Shaping a minibinder against ribosome-binding factor A

The target is bacterial ribosome-binding factor A, a protein that helps the small ribosomal subunit mature. Its site combines hydrophobic and aromatic side chains from strands, loops and a helical stretch near the C-terminus with charged residues along an N-terminal helix.

Target sequence: MRQRQERLSALIREEISEILLRRVKDPRISSFLVITEVKMSKDLRYAHIYVSVYGSEEEKKQTMQGLESAKGFIRSELGKDLRIRFVPEIFFELDDSLEKGDRILRKLKELGLEDEQDSE

Starting binder, with 64 residues and three helices: QNKKDYNKVKFFYLIALYELLYSRRLYKEAYKRFKEAAKKFPELKPVIKKMEKKLKRVLRKLKQ

Predicted structure:
């Protein structure tokens, strides 16, 4: 169960990122956006999609409004792409983890690259 | 003024680094967008060169 939840979360992150990049044309959605995490419910019925957005508070607000407006389309495309029988309900949430670098730093540490500053 | 431009380029760099670490599927496009953004700010060339070096180092490590 936990392994399936994690695999599906990773697939959903990649697929929604692709959908946003290539199929959603809402001008409110900033090009300065990355999906940082997908948290699935244990029953796989709900997915919380965490997004980092660079910009002013208004640009972040506009992005979230655009994502909310496109939610139904994104969910439909996700179902087509993953060919899953039970497509989760999706919820977009703002998150500042990219700017803080927590996830990047943790992964670089795992690879042994944490201490390599560009000291040129 | 350069700080605002730096922050924009830095954010695309962080996106590219994130996708390299967590997706690989989306890295090529994220790198392309970083390079496109970087072209707009030639005054940042030394910093951009450092960012590219870091991306290449991480990529080499991930191939191991």
């Amino acid at each position: 169960m936990r392994q399936r939840q994690e695999r599906l979360s990773a697939l959903i992150r990649e697929e929604i990122s692709e959908i946003l990049l290539r199929r959603v044309k809402d001008p409110r959605i900033s090009s300065f956006l990355v999906i940082t995490e997908v948290k699935m419910s244990k029953d796989l019925r709900y997915a919380h999609i965490y997004v980092s957005v660079y910009g002013s508070e208004e640009e972040k607000k506009q992005t979230m409004q655009g994502l909310e407006s496109a939610k139904g389309f994104i969910r439909s495309e996700l179902g087509k792409d993953l060919r899953i029988r039970f497509v989760p309900e999706i919820f977009f949430e703002l998150d500042d983890s990219l700017e803080k670098g927590d996830r990047i730093l943790r992964k670089l540490k795992e690879l042994g690259l944490e201490d390599e500053q560009d000291s040129e | 003024q350069n700080k605002k431009d730096y922050n924009k380029v830095k954010f695309f760099y962080l996106i590219a680094l994130y996708e390299l670490l967590y997706s690989r599927r989306l890295y090529k496009e994220a790198y392309k967008r970083f390079k496109e953004a970087a072209k707009k700010f030639p005054e940042l060339k030394p910093v951009i060169k450092k960012m590219e070096k870091k991306l290449k180092r991480v990529l080499r490590k991930l191939k191991q």

Every structure here is predicted, and every binding outcome is computed from those structures rather than measured. Each candidate is built on and compared with the reference, the best design so far. Changes always refer to the binder.

Problem: What does p.Leu21Ile/p.Arg33Lys, in helices 1 and 2, do?

Solution: Predicted affinity is about the same, and the reference stays. Ile21 still meets target Lys107 and Leu108 but loses target Ile104, while Lys33 gives up a hydrogen bond to the backbone of target Ser31. Preserving hydrophobicity and charge may explain the tolerance.

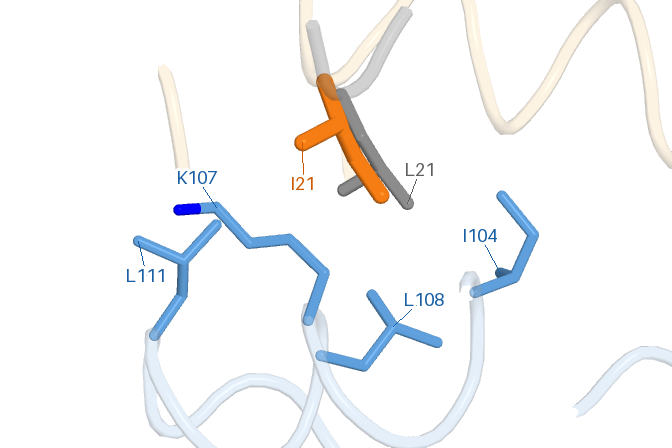
The p.Leu21Ile change, old side chain gray and new orange, with target Ile104, Lys107 and Leu108 in blue. Dashes in these pictures mark polar contacts in a single prediction; only those that persist from model to model count as bonds in the text.

Problem: How does p.Phe11Tyr/p.Ile15Trp, within helix 1, fare?

Solution: It is predicted to bind worse. In the reference, binder Phe11 nestles among target Phe32, Tyr54 and Leu98, and binder Ile15 touches target Val34. The candidate cannot be placed reliably, but an added hydroxyl and a bulky indole might crowd this patch.

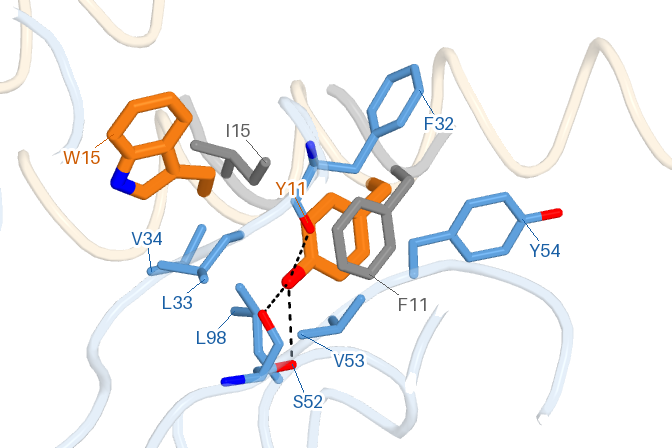
The p.Phe11Tyr/p.Ile15Trp changes beside target Phe32, Val34, Tyr54 and Leu98.

Problem: What follows from p.Lys8Tyr/p.Arg25Leu, in helices 1 and 2?

Solution: Predicted binding is weaker, with no dependable model of the complex. Binder Lys8 originally rests on target Phe32, and binder Arg25 forms salt bridges with target Glu14 and Glu15. Leucine cannot pair with those acids, which may contribute.

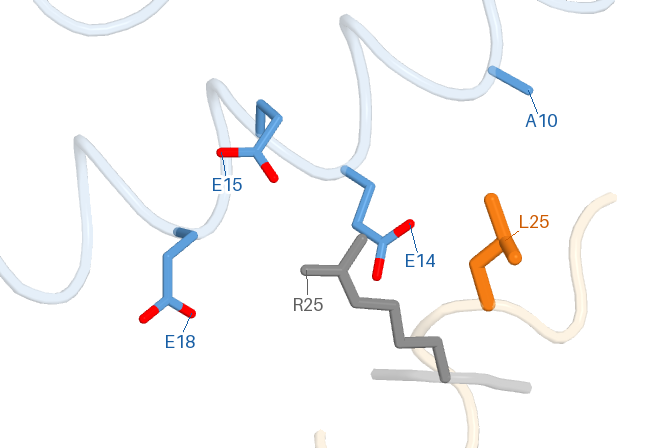
The p.Arg25Leu change near target Glu14, Glu15 and Glu18.

Problem: What about p.Lys8Arg/p.Leu26Tyr, in the same helices?

Solution: Predicted affinity falls. Arginine keeps the charge beside target Phe32, and binder Leu26 only grazes the target helix around Glu14 and Ser17. With the new placement uncertain, the contacts offer no clear explanation.

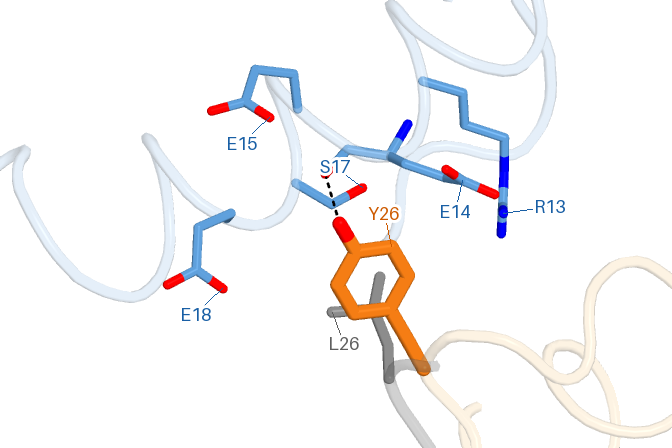
The p.Leu26Tyr change with target Arg13, Glu14, Ser17 and Glu18.

Problem: How does p.Leu21Glu/p.Tyr22Asp, at the end of helix 1, compare?

Solution: It is predicted to bind far more weakly. The original pair covers target Arg103, Ile104, Lys107 and Leu108, and the tyrosine hydrogen-bonds to the target backbone. No trustworthy arrangement emerges, but acids probably replace this packing poorly despite the positive charges nearby.

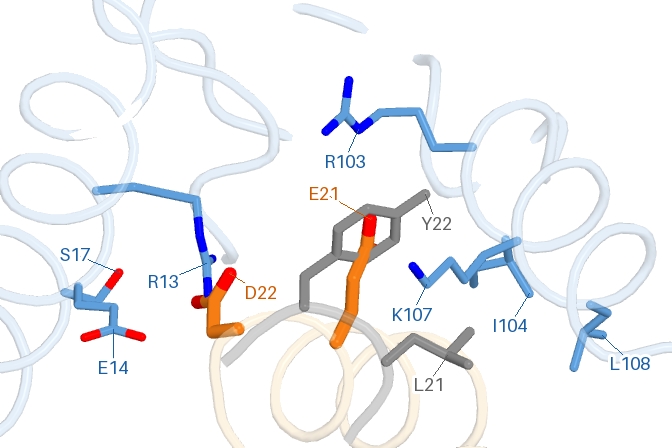
The p.Leu21Glu/p.Tyr22Asp candidate overlaid on the reference pose, with target Arg103, Ile104, Lys107 and Leu108.

Problem: What happens with p.Arg25Ile/p.Glu29Lys, in helix 2?

Solution: Predicted affinity falls sharply, and the binder's position is unresolved. In the reference, binder Arg25 pairs with target Glu14 and Glu15, and binder Glu29 with target Arg22. Removing one charge and reversing the other likely spoils that complementarity.

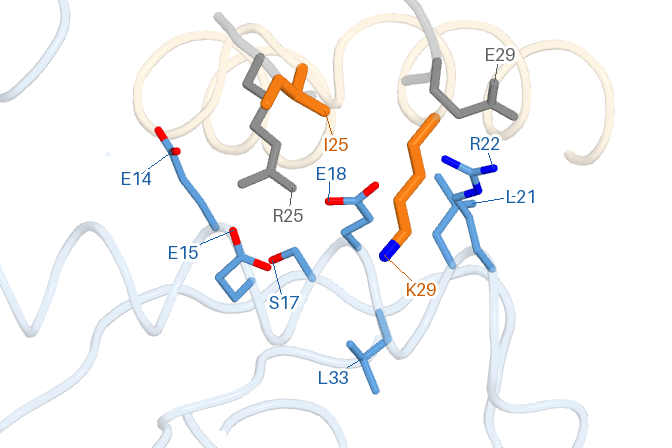
The p.Arg25Ile/p.Glu29Lys changes near target Glu14, Glu15, Leu21 and Arg22.

Problem: Where does p.Tyr18Glu/p.Arg57His, in helices 1 and 3, rank?

Solution: It is predicted to bind worse. Binder Tyr18 lies against target Val34, Leu98 and Ile104 and hydrogen-bonds to target Thr36 and Arg103, while binder Arg57 pairs with target Glu116 and Asp118. Losing either the ring or the positive charge could matter, though the new geometry is uncertain.

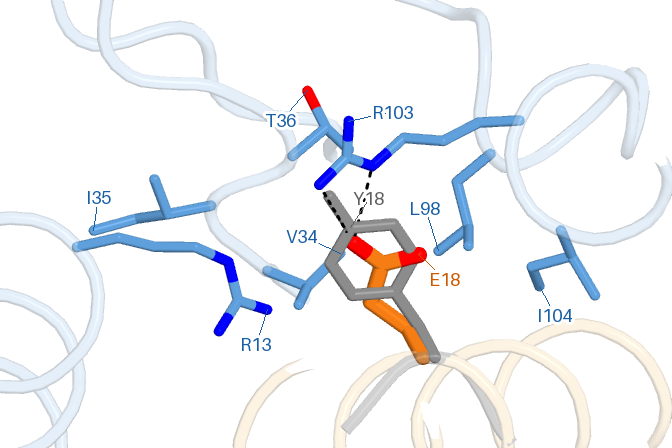
The p.Tyr18Glu change among target Val34, Thr36, Leu98, Arg103 and Ile104.

Problem: What is the effect of p.Leu21Ser/p.Arg33His, in helices 1 and 2?

Solution: Predicted binding is much weaker, without a reliable docked structure. Small, polar serine probably cannot cover target Lys107 and Leu108 as leucine and isoleucine do. Replacing binder Arg33, which bonds to target Ser31, may also contribute.

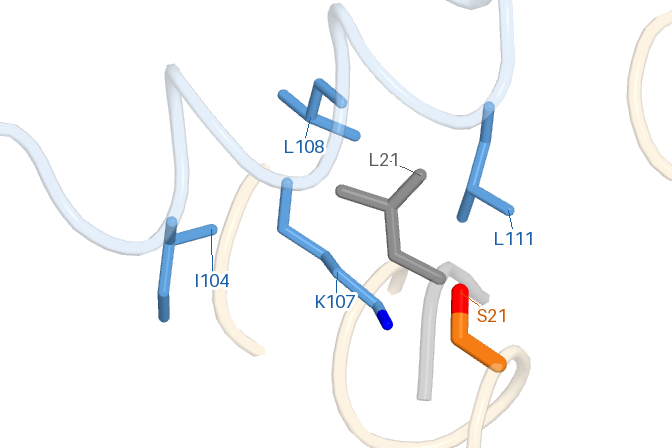
The p.Leu21Ser change facing target Ile104, Lys107 and Leu108.

Problem: How does p.Lys4Glu/p.Phe12Met, in helix 1, fare?

Solution: Predicted affinity rises greatly, and this candidate becomes the reference. Where binder Lys4 hardly reaches target Tyr54, Glu4 lies against it and forms a hydrogen bond, plausibly because a carboxylate is a good partner for tyrosine's hydroxyl. Flexible Met12 keeps phenylalanine's contact with target Phe32, and binder Arg57 gains a salt bridge to target Asp115. Neither change is tested alone.

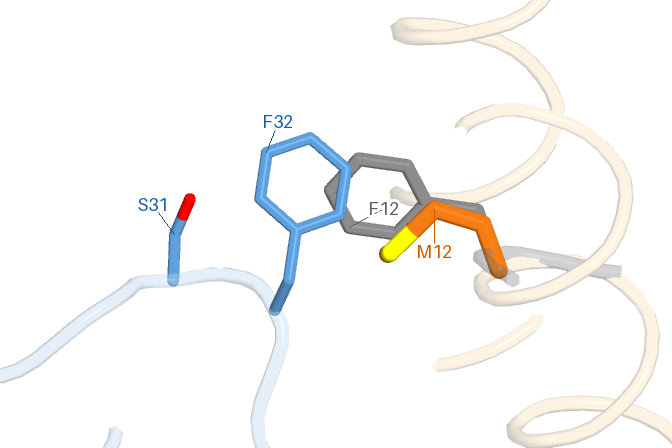
The p.Phe12Met change beside target Ser31 and Phe32.

Problem: What does p.Glu4Leu/p.Phe11Met, also in helix 1, do?

Solution: It is predicted to bind far worse. Leu4 loses both the hydrogen bond and steady contact with target Tyr54. Met11 stays in phenylalanine's patch but no longer reaches target Ser52 and Val53. Contacts gained elsewhere apparently do not compensate.

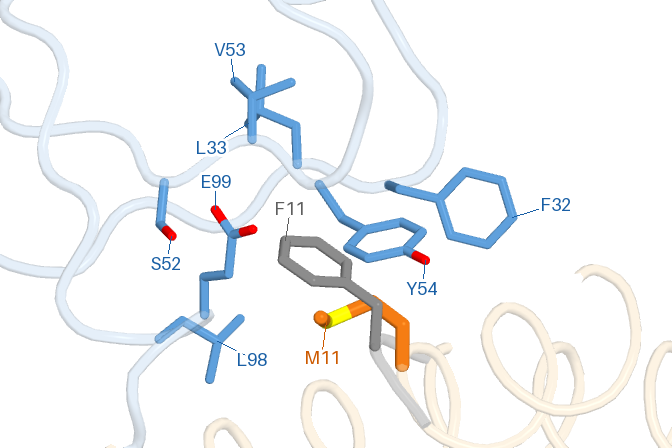
The p.Phe11Met change among target Phe32, Ser52, Val53, Tyr54 and Leu98.

Problem: And p.Phe11Ser/p.Tyr22Lys, along the same helix?

Solution: Predicted affinity falls steeply. Of phenylalanine's partners, Ser11 retains only target Tyr54. Lys22 meets target Arg13, abandoning tyrosine's contacts with target Arg103 and Lys107. Losing broad aromatic surfaces is a likely cause.

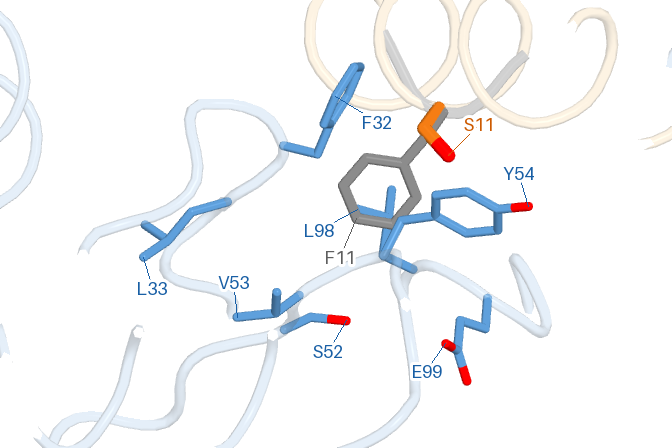
The p.Phe11Ser change with target Phe32, Tyr54, Leu98 and Glu99.

Problem: What comes of p.Tyr18His/p.Ala38Ser, in helices 1 and 2?

Solution: Predicted binding is essentially unchanged, so the reference stays. His18 keeps the backbone hydrogen bond to target Thr36 and contact with target Leu98, trading target Arg103 and Ile104 for Arg13. The smaller ring seems adequate. Binder position 38 makes no lasting target contact in either form.

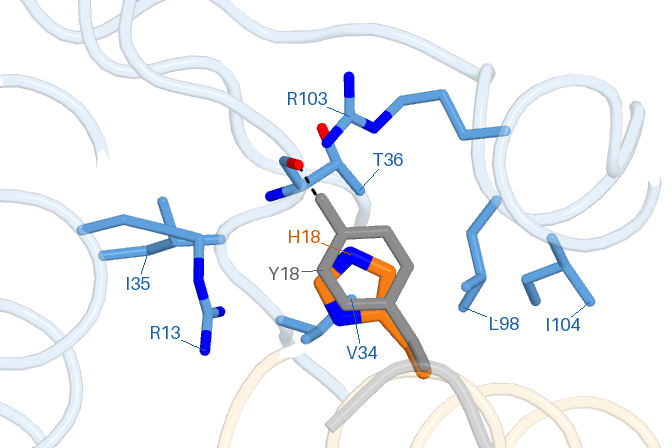
The p.Tyr18His change near target Arg13, Thr36 and Leu98.

Problem: How does p.Met12Gln/p.Tyr22Phe, within helix 1, compare?

Solution: It is predicted to bind more weakly. Gln12 still touches target Phe32 but is more polar. Phe22 rests against target Arg103 and Lys107, yet lacks the hydroxyl for tyrosine's hydrogen bond to the target backbone. Either difference could be responsible.

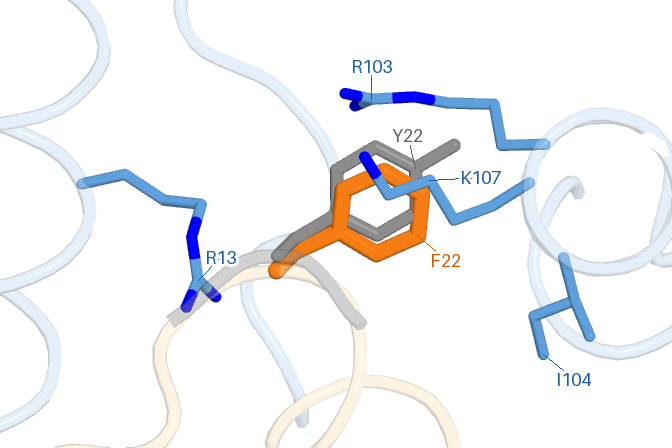
The p.Tyr22Phe change beside target Arg103 and Lys107.

Problem: What happens with p.Met12Val/p.Tyr18Thr, again in helix 1?

Solution: Predicted affinity falls. Val12 keeps contact with target Phe32, while Thr18 touches target Val34 and Ile104 but loses Thr36, Leu98 and Arg103. Threonine may be too short, and both new residues are beta-branched, which helices generally disfavor.

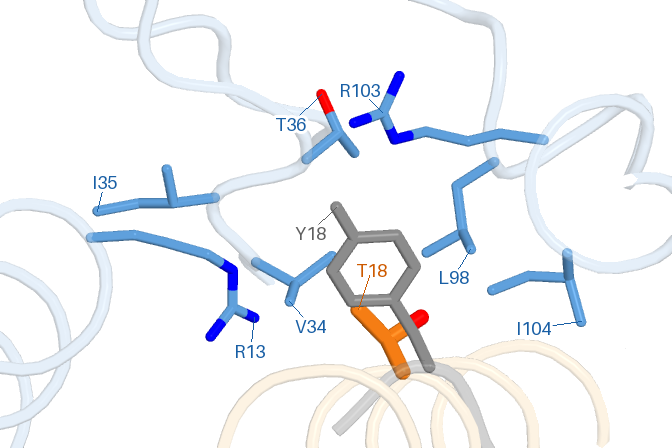
The p.Tyr18Thr change among target Val34, Thr36, Leu98 and Ile104.

Problem: Where does p.Tyr18His/p.Ala37Gln, in helices 1 and 2, rank?

Solution: It is predicted to bind more tightly and becomes the reference. His18 sits against target Thr36, Leu98 and Ile104 without tyrosine's hydrogen bond, and Gln37 reaches target Phe32, which alanine does not. Since histidine paired with p.Ala38Ser makes little difference, glutamine's reach may explain the gain, though it is not tested alone.

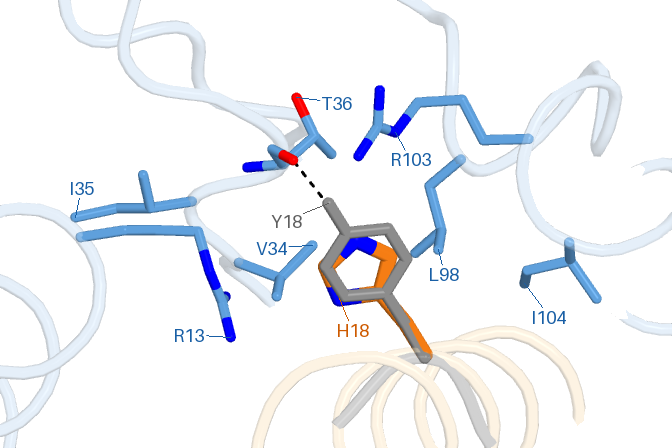
The p.Tyr18His change with target Thr36, Leu98 and Ile104.

Problem: What follows from p.Glu4Trp/p.Gln37Val, in helices 1 and 2?

Solution: Predicted binding is weaker. Trp4 still contacts target Tyr54 but hydrogen-bonds through its own backbone, and Val37 still meets target Phe32. Losing the carboxylate may matter, as may the lost salt bridge between binder Arg25 and target Glu14.

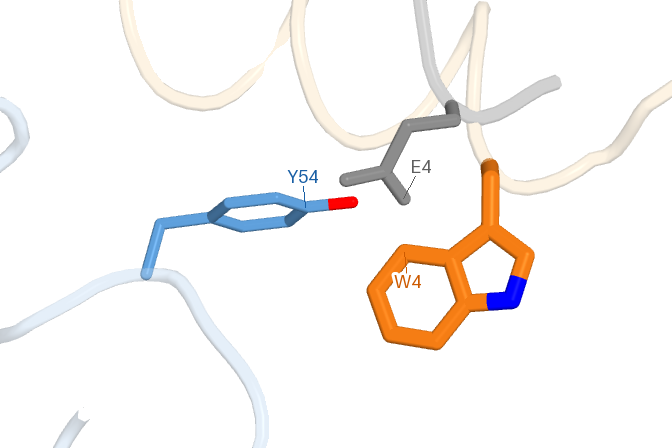
The p.Glu4Trp change next to target Tyr54.

Problem: What is the effect of p.His18Trp/p.Glu29Phe, in the same helices?

Solution: It is predicted to bind worse. Trp18 adds contacts with target Val34 and Arg103, but binder Tyr22 loses its hydrogen bond to the latter's backbone. Phe29 stays against target Leu21 and forfeits the salt bridge to target Arg22. Extra packing seemingly fails to repay these polar losses.

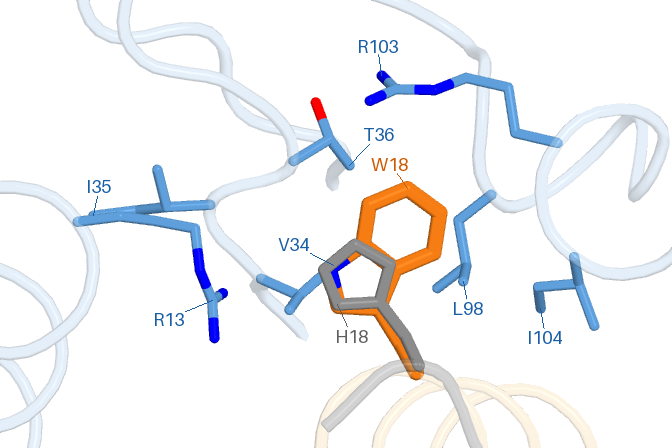
The p.His18Trp change among target Val34, Thr36, Leu98, Arg103 and Ile104.

The best design overall carries p.Lys4Glu/p.Phe12Met/p.Tyr18His/p.Ala37Gln and is predicted to bind far better than the start, with a confidently modelled interface.

Final sequence: QNKEDYNKVKFMYLIALHELLYSRRLYKEAYKRFKEQAKKFPELKPVIKKMEKKLKRVLRKLKQ

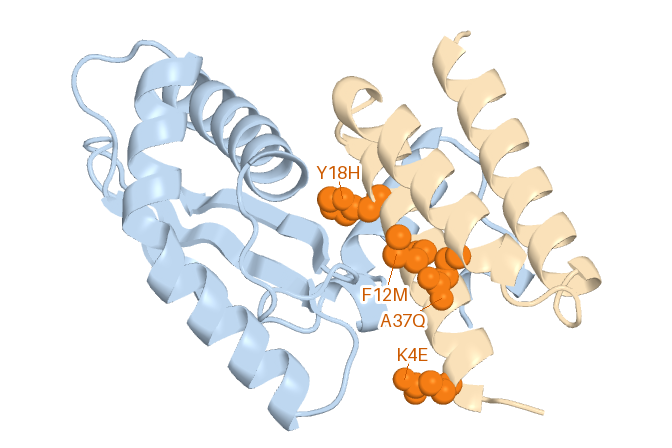
The whole final complex, target pale blue and binder pale orange, with side chains that differ from the start as orange spheres.

What does this target want from a binder? Because the changes come in pairs, single-position preferences are inferences. Along binder helix 1, the predictions favor glutamate at 4 to bond with target Tyr54, phenylalanine at 11 to fill the neighboring hydrophobic patch, and methionine at 12 against target Phe32. They also favor a moderate ring, histidine or tyrosine, at binder position 18, leucine or isoleucine at 21, and tyrosine at 22. On helix 2, they favor Arg25 and Glu29 opposite the target's complementary charges, with Gln37 reaching target Phe32.

The predictions argue against shrinking binder Phe11 or enlarging it together with Ile15, putting polar residues at binder position 21 or charges at 22, and trading salt bridges or side-chain hydrogen bonds for hydrophobic bulk.